Client: Which surface of the target does this nanobody cover? The target is a dimethylamine monooxygenase subunit DmmA-like C-terminal domain-containing protein from Brevibacillus.

Target: MQKQRCVLLVDAAGEPASHELRKQLSESNLPFEVHHVGKGSLGQPGLAELLSNQQIGTYLYVYTAWDLQKPLLRLAEEAGFSDDEMECRGFGPMSKQVYCSACQEMNEVQQELELFCDFCGIHLTVSDHFSKRLQAYLGYTSIQ

Starting nanobody: EVQLVESGGGLVQAGGSLRLSCVASGITLSGRDMAWYRQPPGNERDWVATIFDSSTLYADSVKGRFTVSRDNAKNTLYLQMNSLEPEDTATYYCWDMENKIWGQGTLVTVSS

Structure prediction before any mutation:
């Protein structure tokens, strides 16, 4: 599908990659506009209205932190964008919550399978099981 | 208001077995994330086991000897302790992970 124009949705996490994208679009003579978004944008009608008013041939780039990807994709789909009409890229850490078995405080890790608890300093192994009630994994102690 | 009451502790010889109970009131235990901890005399409270809705995790020191279960009809969490060793001597507590509530504890003494 040939792109007629582009719209970029960008947050702080996606900003560095968006500069390279803007350069590529300019070199290809593709018109584009950039909209800076955040979690507050999700509750405002202006973003949904912007996406719904786009013309046929508009290609959407969503370059944001991972936690904004799914909500923004949902807004784009509701506005009529198909998978063929957009590119979504997540940036920054994909964090998960880890409940410390020793001191019962929540910790945050990215992809690590082990950590030292930020609160009590004990070495934890991250469980495979995710608790829906806690919205967290268990960080448990393992003898060596 | 939520209360957890442990019972079933006592004096037992090494190699013996004991079953601890934790009766909950003010909450329904079914599907709730619960844990057992123990505090040896003069020491910190140590994690023993956690039971989730569909799985259970055990500390390495008790794996294969201890089993956590629950009886939803009695609103009771159990800790079955087999092959007890003197190192298992401690006050045992149940813990409601979501509400952050401790039971009063029940003492287990394992003699050699």
């Amino acid at each position: 599908m040939q792109k007629q124009r582009c719209v970029l949705l960008v947050d702080a996490a996606g900003e560095p990659a968006s500069h390279e994208l803007r350069k590529q679009l300019s070199e290809s003579n593709l018109p584009f506009e950039v909209h800076h978004v955040g979690k507050g944008s999700l509750g405002q009608p202006g973003l949904a209205e912007l996406l719904s008013n786009q013309q046929i041939g508009t290609y959407l780039y969503v370059y944001t932190a991972w936690d904004l990807q799914k909500p923004l994709l949902r807004l784009a789909e509701e506005a009529g964008f198909s998978d063929d009409e957009m590119e979504c890229r997540g940036f920054g850490p994909m964090s998960k919550q880890v409940y410390c078995s020793a001191c019962q405080e929540m910790n945050e890790v990215q992809q690590e399978l082990e950590l030292f608890c930020d609160f009590c300093g004990i070495h934890l192994t991250v469980s495979d099981h995710f608790s829906k009630r806690l919205q967290a994994y268990l960080g448990y102690t393992s003898i060596q | 208001e939520v209360q957890l009451v442990e019972s079933g502790g006592g004096l037992v010889q090494a190699g013996g077995s004991l079953r601890l109970s934790c009766v909950a009131s003010g909450i329904t235990l079914s599907g709730r994330d619960m844990a057992w901890y123990r505090q040896p005399p003069g020491n910190e409270r140590d994690w023993v086991a956690t039971i989730f809705d569909s799985s259970t995790l055990y500390a390495d020191s008790v794996k294969g000897r201890f089993t956590v279960s629950r009886d939803n009809a009695k609103n009771t969490l159990y800790l079955q302790m087999n092959s007890l060793e003197p190192e298992d001597t401690a006050t045992y507590y149940c813990w409601d992970m979501e509400n952050k509530i401790w039971g009063q504890g029940t003492l287990v003494t394992v003699s050699s």

Consultant: It covers a patch of strands and loops: target Y99, S101 and Q104, plus much of the stretch from H129 to I143. The binder uses its CDR loops and framework residues Y37, W47 and D60, numbered sequentially along the chain. Every structure and binding effect here is computed rather than measured. Each variant is compared with the parent sequence, meaning the best design so far.

Client: What happens with G31→N in CDR1, plus F52→W, S55→T and L57→D in CDR2?

Consultant: Computed binding goes down sharply, and no reliable pose emerges. In the parent, binder F52 rests against target H129, S131 and L138, and L57 also touches L138. Putting a charge beside that leucine may be costly, but four swaps share the blame.

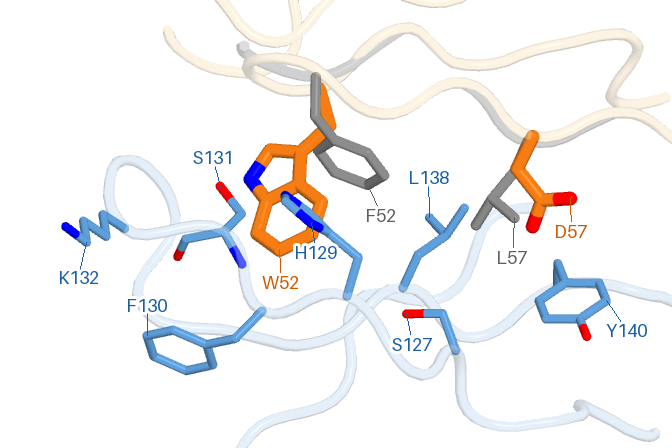
F52→W and L57→D are laid onto the parent's pose near target H129 and L138, with old side chains gray, new ones orange and target residues blue. In every panel, a dashed line is a polar contact in that particular model; the discussion ignores those that don't recur across predictions.

Client: And L57→Y alone?

Consultant: That is expected to help. Leucine touches only target L138, whereas tyrosine also reaches S127 and Y140 and hydrogen-bonds to D128 and the H129 backbone. A ring with a polar tip seems to suit this partly greasy, partly polar spot. This becomes the parent sequence.

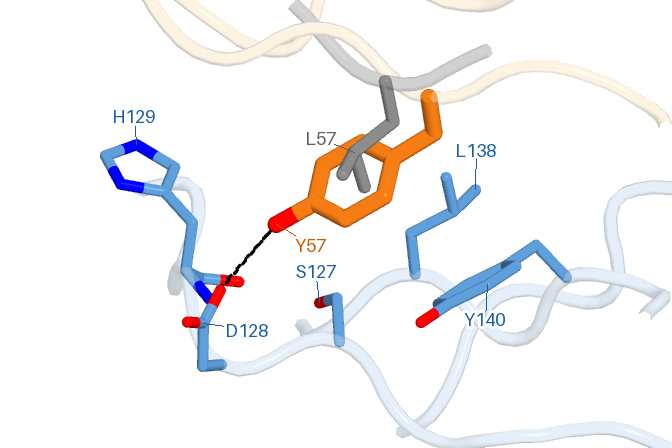
L57→Y is shown with target S127, D128, H129, L138 and Y140.

Client: What about F52→W together with Y57→L?

Consultant: Computed binding goes down. Tryptophan adds contacts with target Y99 and A136 and bonds to the H129 and A136 backbones, but leucine gives up the tyrosine's hydrogen bonds. The loss at 57 plausibly outweighs any gain at 52.

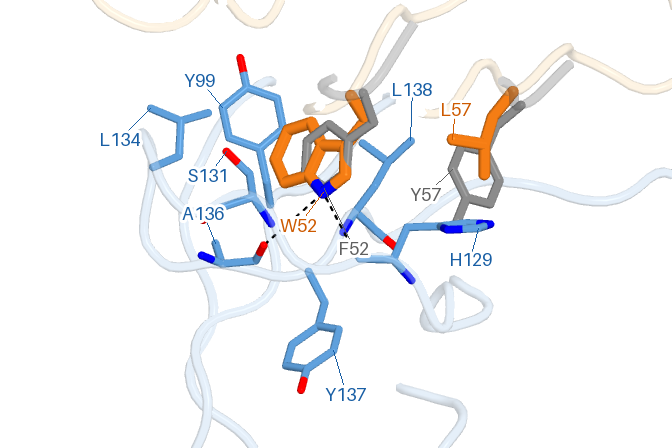
F52→W and Y57→L are shown with target Y99, H129, L134, A136 and L138.

Client: Suppose we pair S55→I with W95→F in CDR3.

Consultant: Computed binding goes up, and both swaps enter the parent sequence. Isoleucine still lies against target H129, and phenylalanine against Q104, though the old side chains' hydrogen bonds to H129 and Y99 disappear. New ones join the binder's M97 backbone to target Y99, and binder K100 to the target's Q104 backbone. Perhaps the smaller ring lets CDR3 settle closer, but neither swap is isolated.

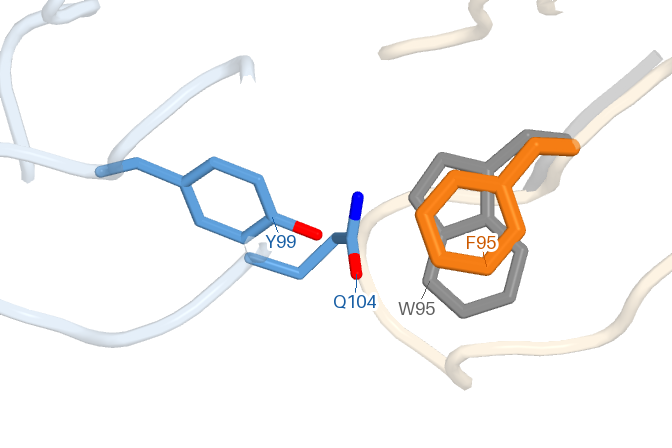
W95→F is shown with target Y99 and Q104.

Client: How do I55→S, Y57→L, F95→W and E98→D fare?

Consultant: They are expected to hurt badly. Three restore starting residues, undoing the earlier gains. W95 regains its bond to target Y99, while the bonds from binder M97 and K100 vanish. The shorter D98 keeps the salt bridge to target R133, so the reversions are the likelier cause.

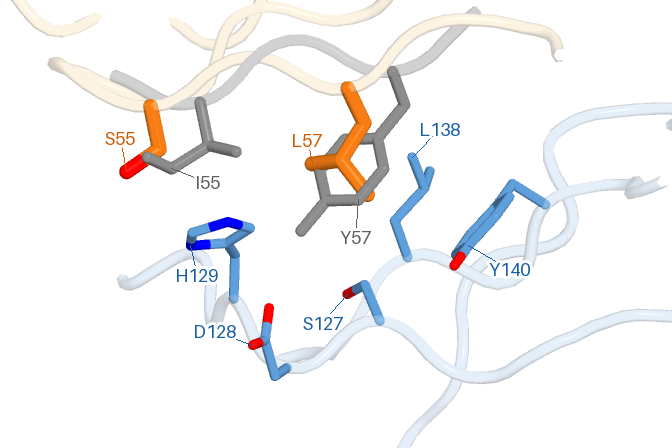
Y57→L and I55→S are shown with target S127, H129, L138 and Y140.

Client: What do Y57→H and M97→Q do?

Consultant: Computed binding goes down steeply, leaving no trustworthy pose. In the parent, Y57 covers target L138 and Y140, and M97 in CDR3 lies against target Y99 and L134. Both replacements are more polar and may suit these hydrophobic neighbours poorly.

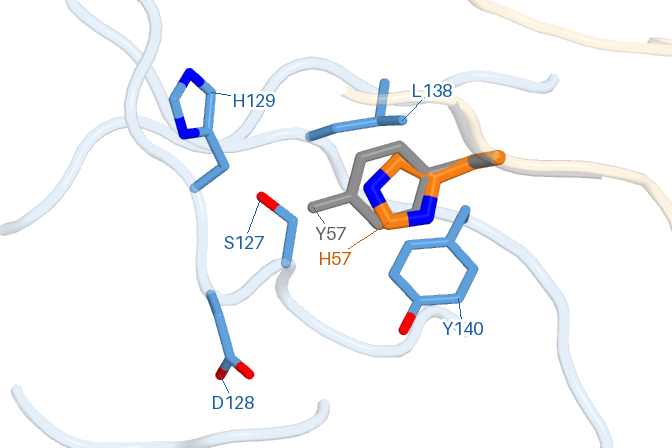
Y57→H is laid onto the parent's pose near target S127, L138 and Y140.

Client: Consider D33→E, Y57→I, M97→N and K100→R.

Consultant: This variant is expected to hurt greatly, and its placement is uncertain. Binder D33, in CDR1, and K100 hydrogen-bond to target S131 and Q104, and their replacements keep the charge but change the reach. The ring at 57 and the greasy chain at 97 also go, so no single cause stands out.

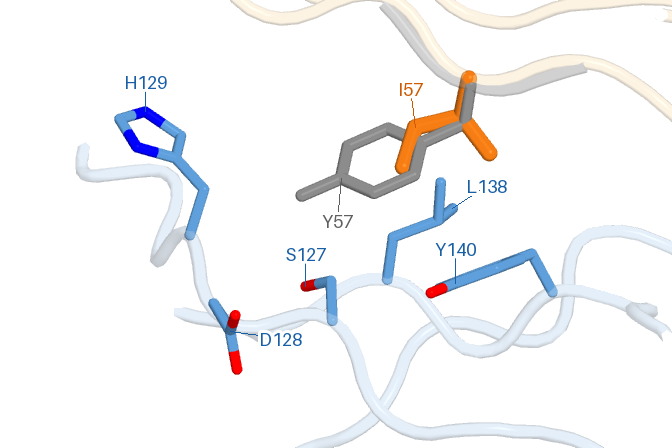
Y57→I is laid onto the parent's pose near target S127, L138 and Y140.

Client: How about F52→D with S54→A?

Consultant: Down goes computed binding. Aspartate hydrogen-bonds to target H129 but loses the ring's contacts with L134, Y137 and L138. Neither residue at binder position 54 touches the target steadily, which points to the missing ring.

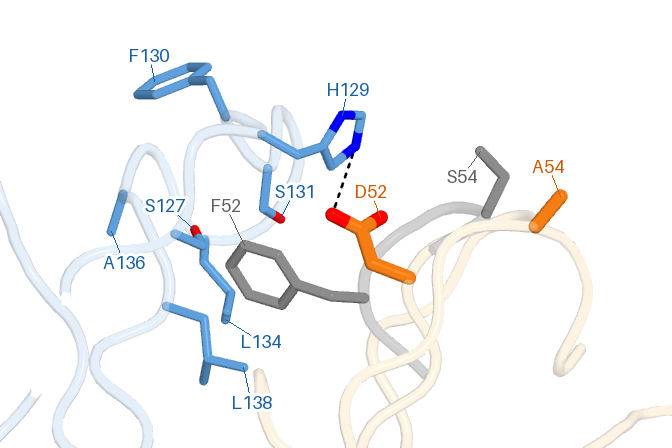
F52→D and S54→A are shown with target H129, S131, L134 and L138.

Client: What does K100→N do by itself?

Consultant: It is expected to hurt. Lysine reaches the target's Q104 backbone, whereas asparagine only grazes Y99. Binder M97 also loses its backbone bond to Y99, suggesting that the lysine helps hold CDR3 in place.

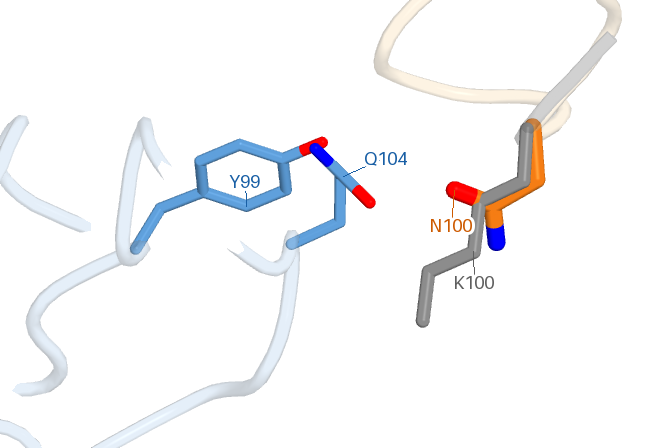
K100→N is shown with target Y99 and Q104.

Client: And F52→E?

Consultant: Computed binding goes down a long way. Glutamate offers one hydrogen bond to target H129 in exchange for all the ring's packing, including that against L134, Y137 and L138. A charged group probably sits poorly among them.

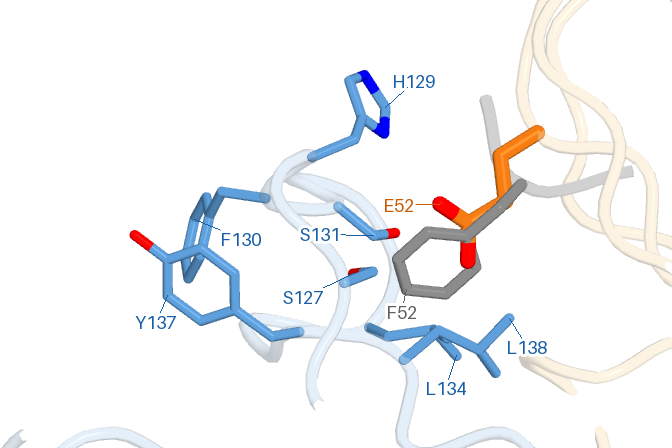
F52→E is shown with target H129, L134, Y137 and L138.

Client: What comes of K100→S?

Consultant: With serine, computed binding goes down. It makes no lasting target contact, and the bonds to target Q104 and Y99 disappear, as with asparagine. Both side chains seem too short to replace lysine.

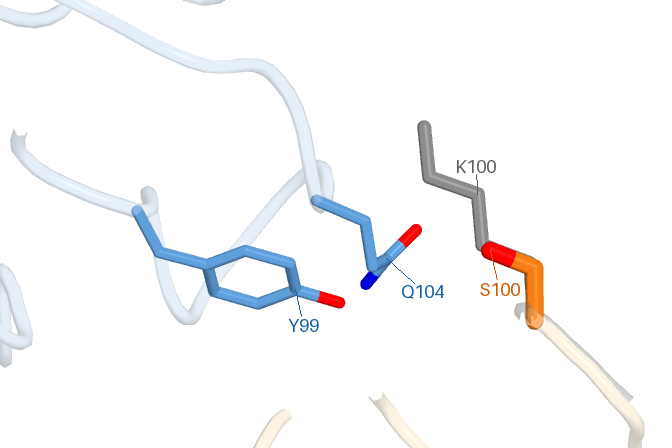
K100→S is shown with target Y99 and Q104.

Client: What about F52→G?

Consultant: That swap is expected to hurt severely, and no dependable pose is found. Glycine removes the ring lying between target H129, L134 and L138 without adding a charge, so filling this space appears to matter in itself.

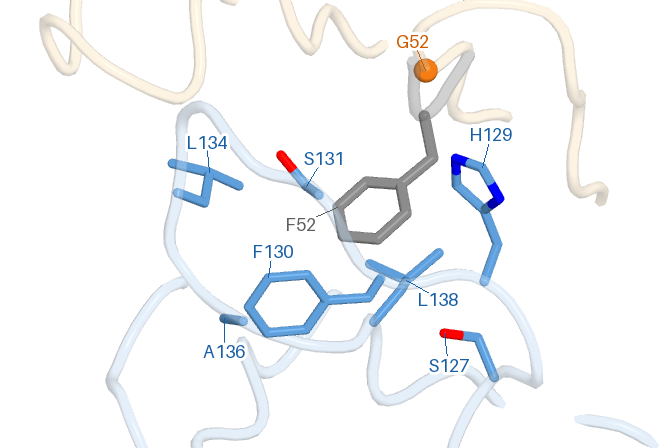
F52→G is laid onto the parent's pose near target H129, L134 and L138.

Client: Take T50→Y with Y57→N.

Consultant: Computed binding goes down heavily, without a credible pose. Both CDR2 residues touch target L138 in the parent. Tyrosine may crowd position 50 while asparagine leaves 57 underfilled, but their effects cannot be separated.

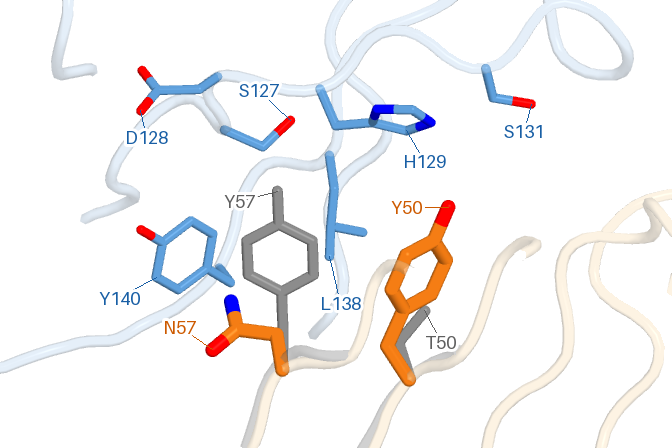
Y57→N and T50→Y are laid onto the parent's pose near target L138 and Y140.

Client: What of S30→D, F52→W, S54→D and I55→N?

Consultant: Together they are expected to help, and all four join the parent sequence. W52 adds contacts with target Y99 and A136 and bonds to the H129 and A136 backbones, this time with binder Y57 present. N55 hydrogen-bonds to target H129, which isoleucine only touched, and binder D53 now meets target F130 and S131. Neither new aspartate makes steady contact. The CDR2 contacts offer a plausible explanation, though no swap earns the credit alone.

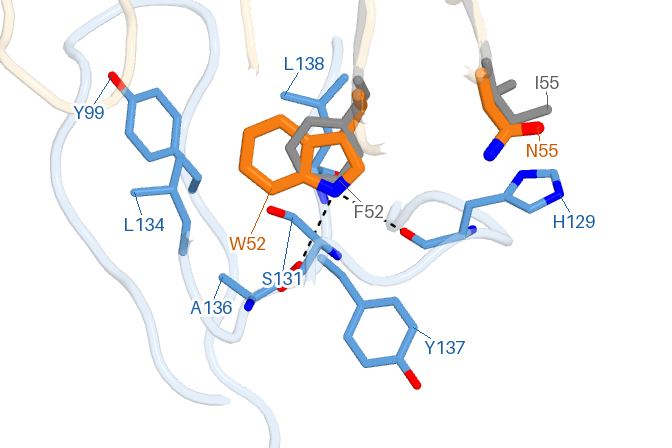
F52→W and I55→N are shown with target Y99, H129, A136 and L138.

Client: And Y57→E with F95→W?

Consultant: Computed binding goes down markedly. Glutamate still touches target L138 and Y140 but loses S127 and the hydrogen bonds to H129. W95 bonds to target Y99, while binder M97's backbone bond to it disappears again. Either swap could contribute.

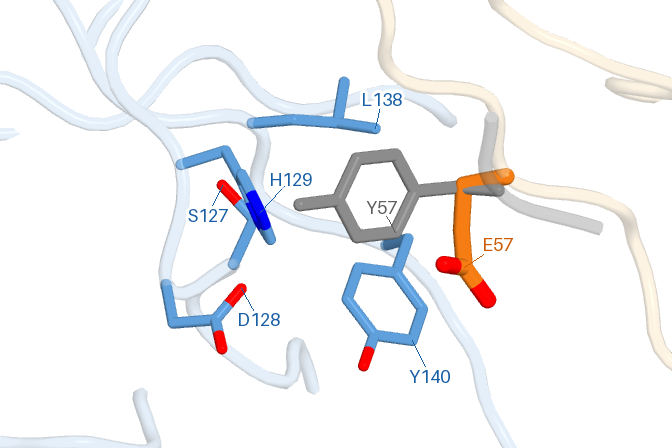
Y57→E is shown with target S127, H129, L138 and Y140.

Client: Which design comes out best overall?

Consultant: The one carrying S30→D, F52→W, S54→D, S55→N, L57→Y and W95→F. Its computed binding is far above the starting design's, and its interface is confidently predicted.

Final nanobody: EVQLVESGGGLVQAGGSLRLSCVASGITLDGRDMAWYRQPPGNERDWVATIWDDNTYYADSVKGRFTVSRDNAKNTLYLQMNSLEPEDTATYYCFDMENKIWGQGTLVTVSS

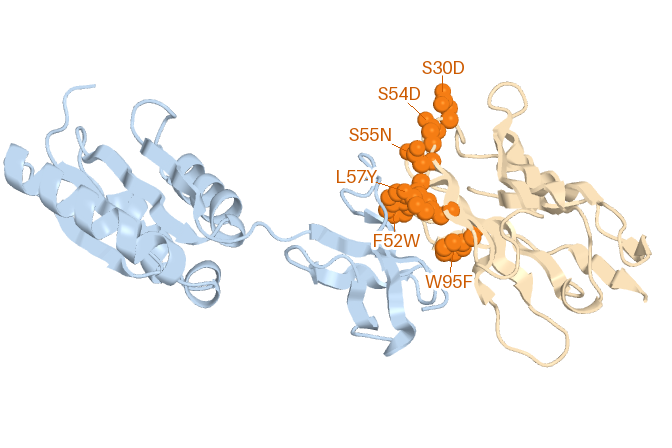
The final complex shows the target in pale blue, the binder in pale orange and side chains differing from the start as orange spheres.

Client: So what does this target want from a binder?

Consultant: The predictions favor two aromatic residues in CDR2: phenylalanine or tryptophan at 52 against target L134, Y137 and L138, and tyrosine at 57, covering L138 and Y140 while bonding to H129. In CDR3 they favor a long lysine at 100 reaching the target's Q104 backbone and, less certainly, phenylalanine at 95 and methionine at 97. Position 55 appears to accept polar or greasy side chains.

The best design also keeps an acid at 98 for target R133, D33 for target S131, and the framework contacts of Y37, W47 and D60, though no variant isolates their worth. The predictions argue against acids or glycine at 52, short side chains at 100, and giving up the tyrosine at 57.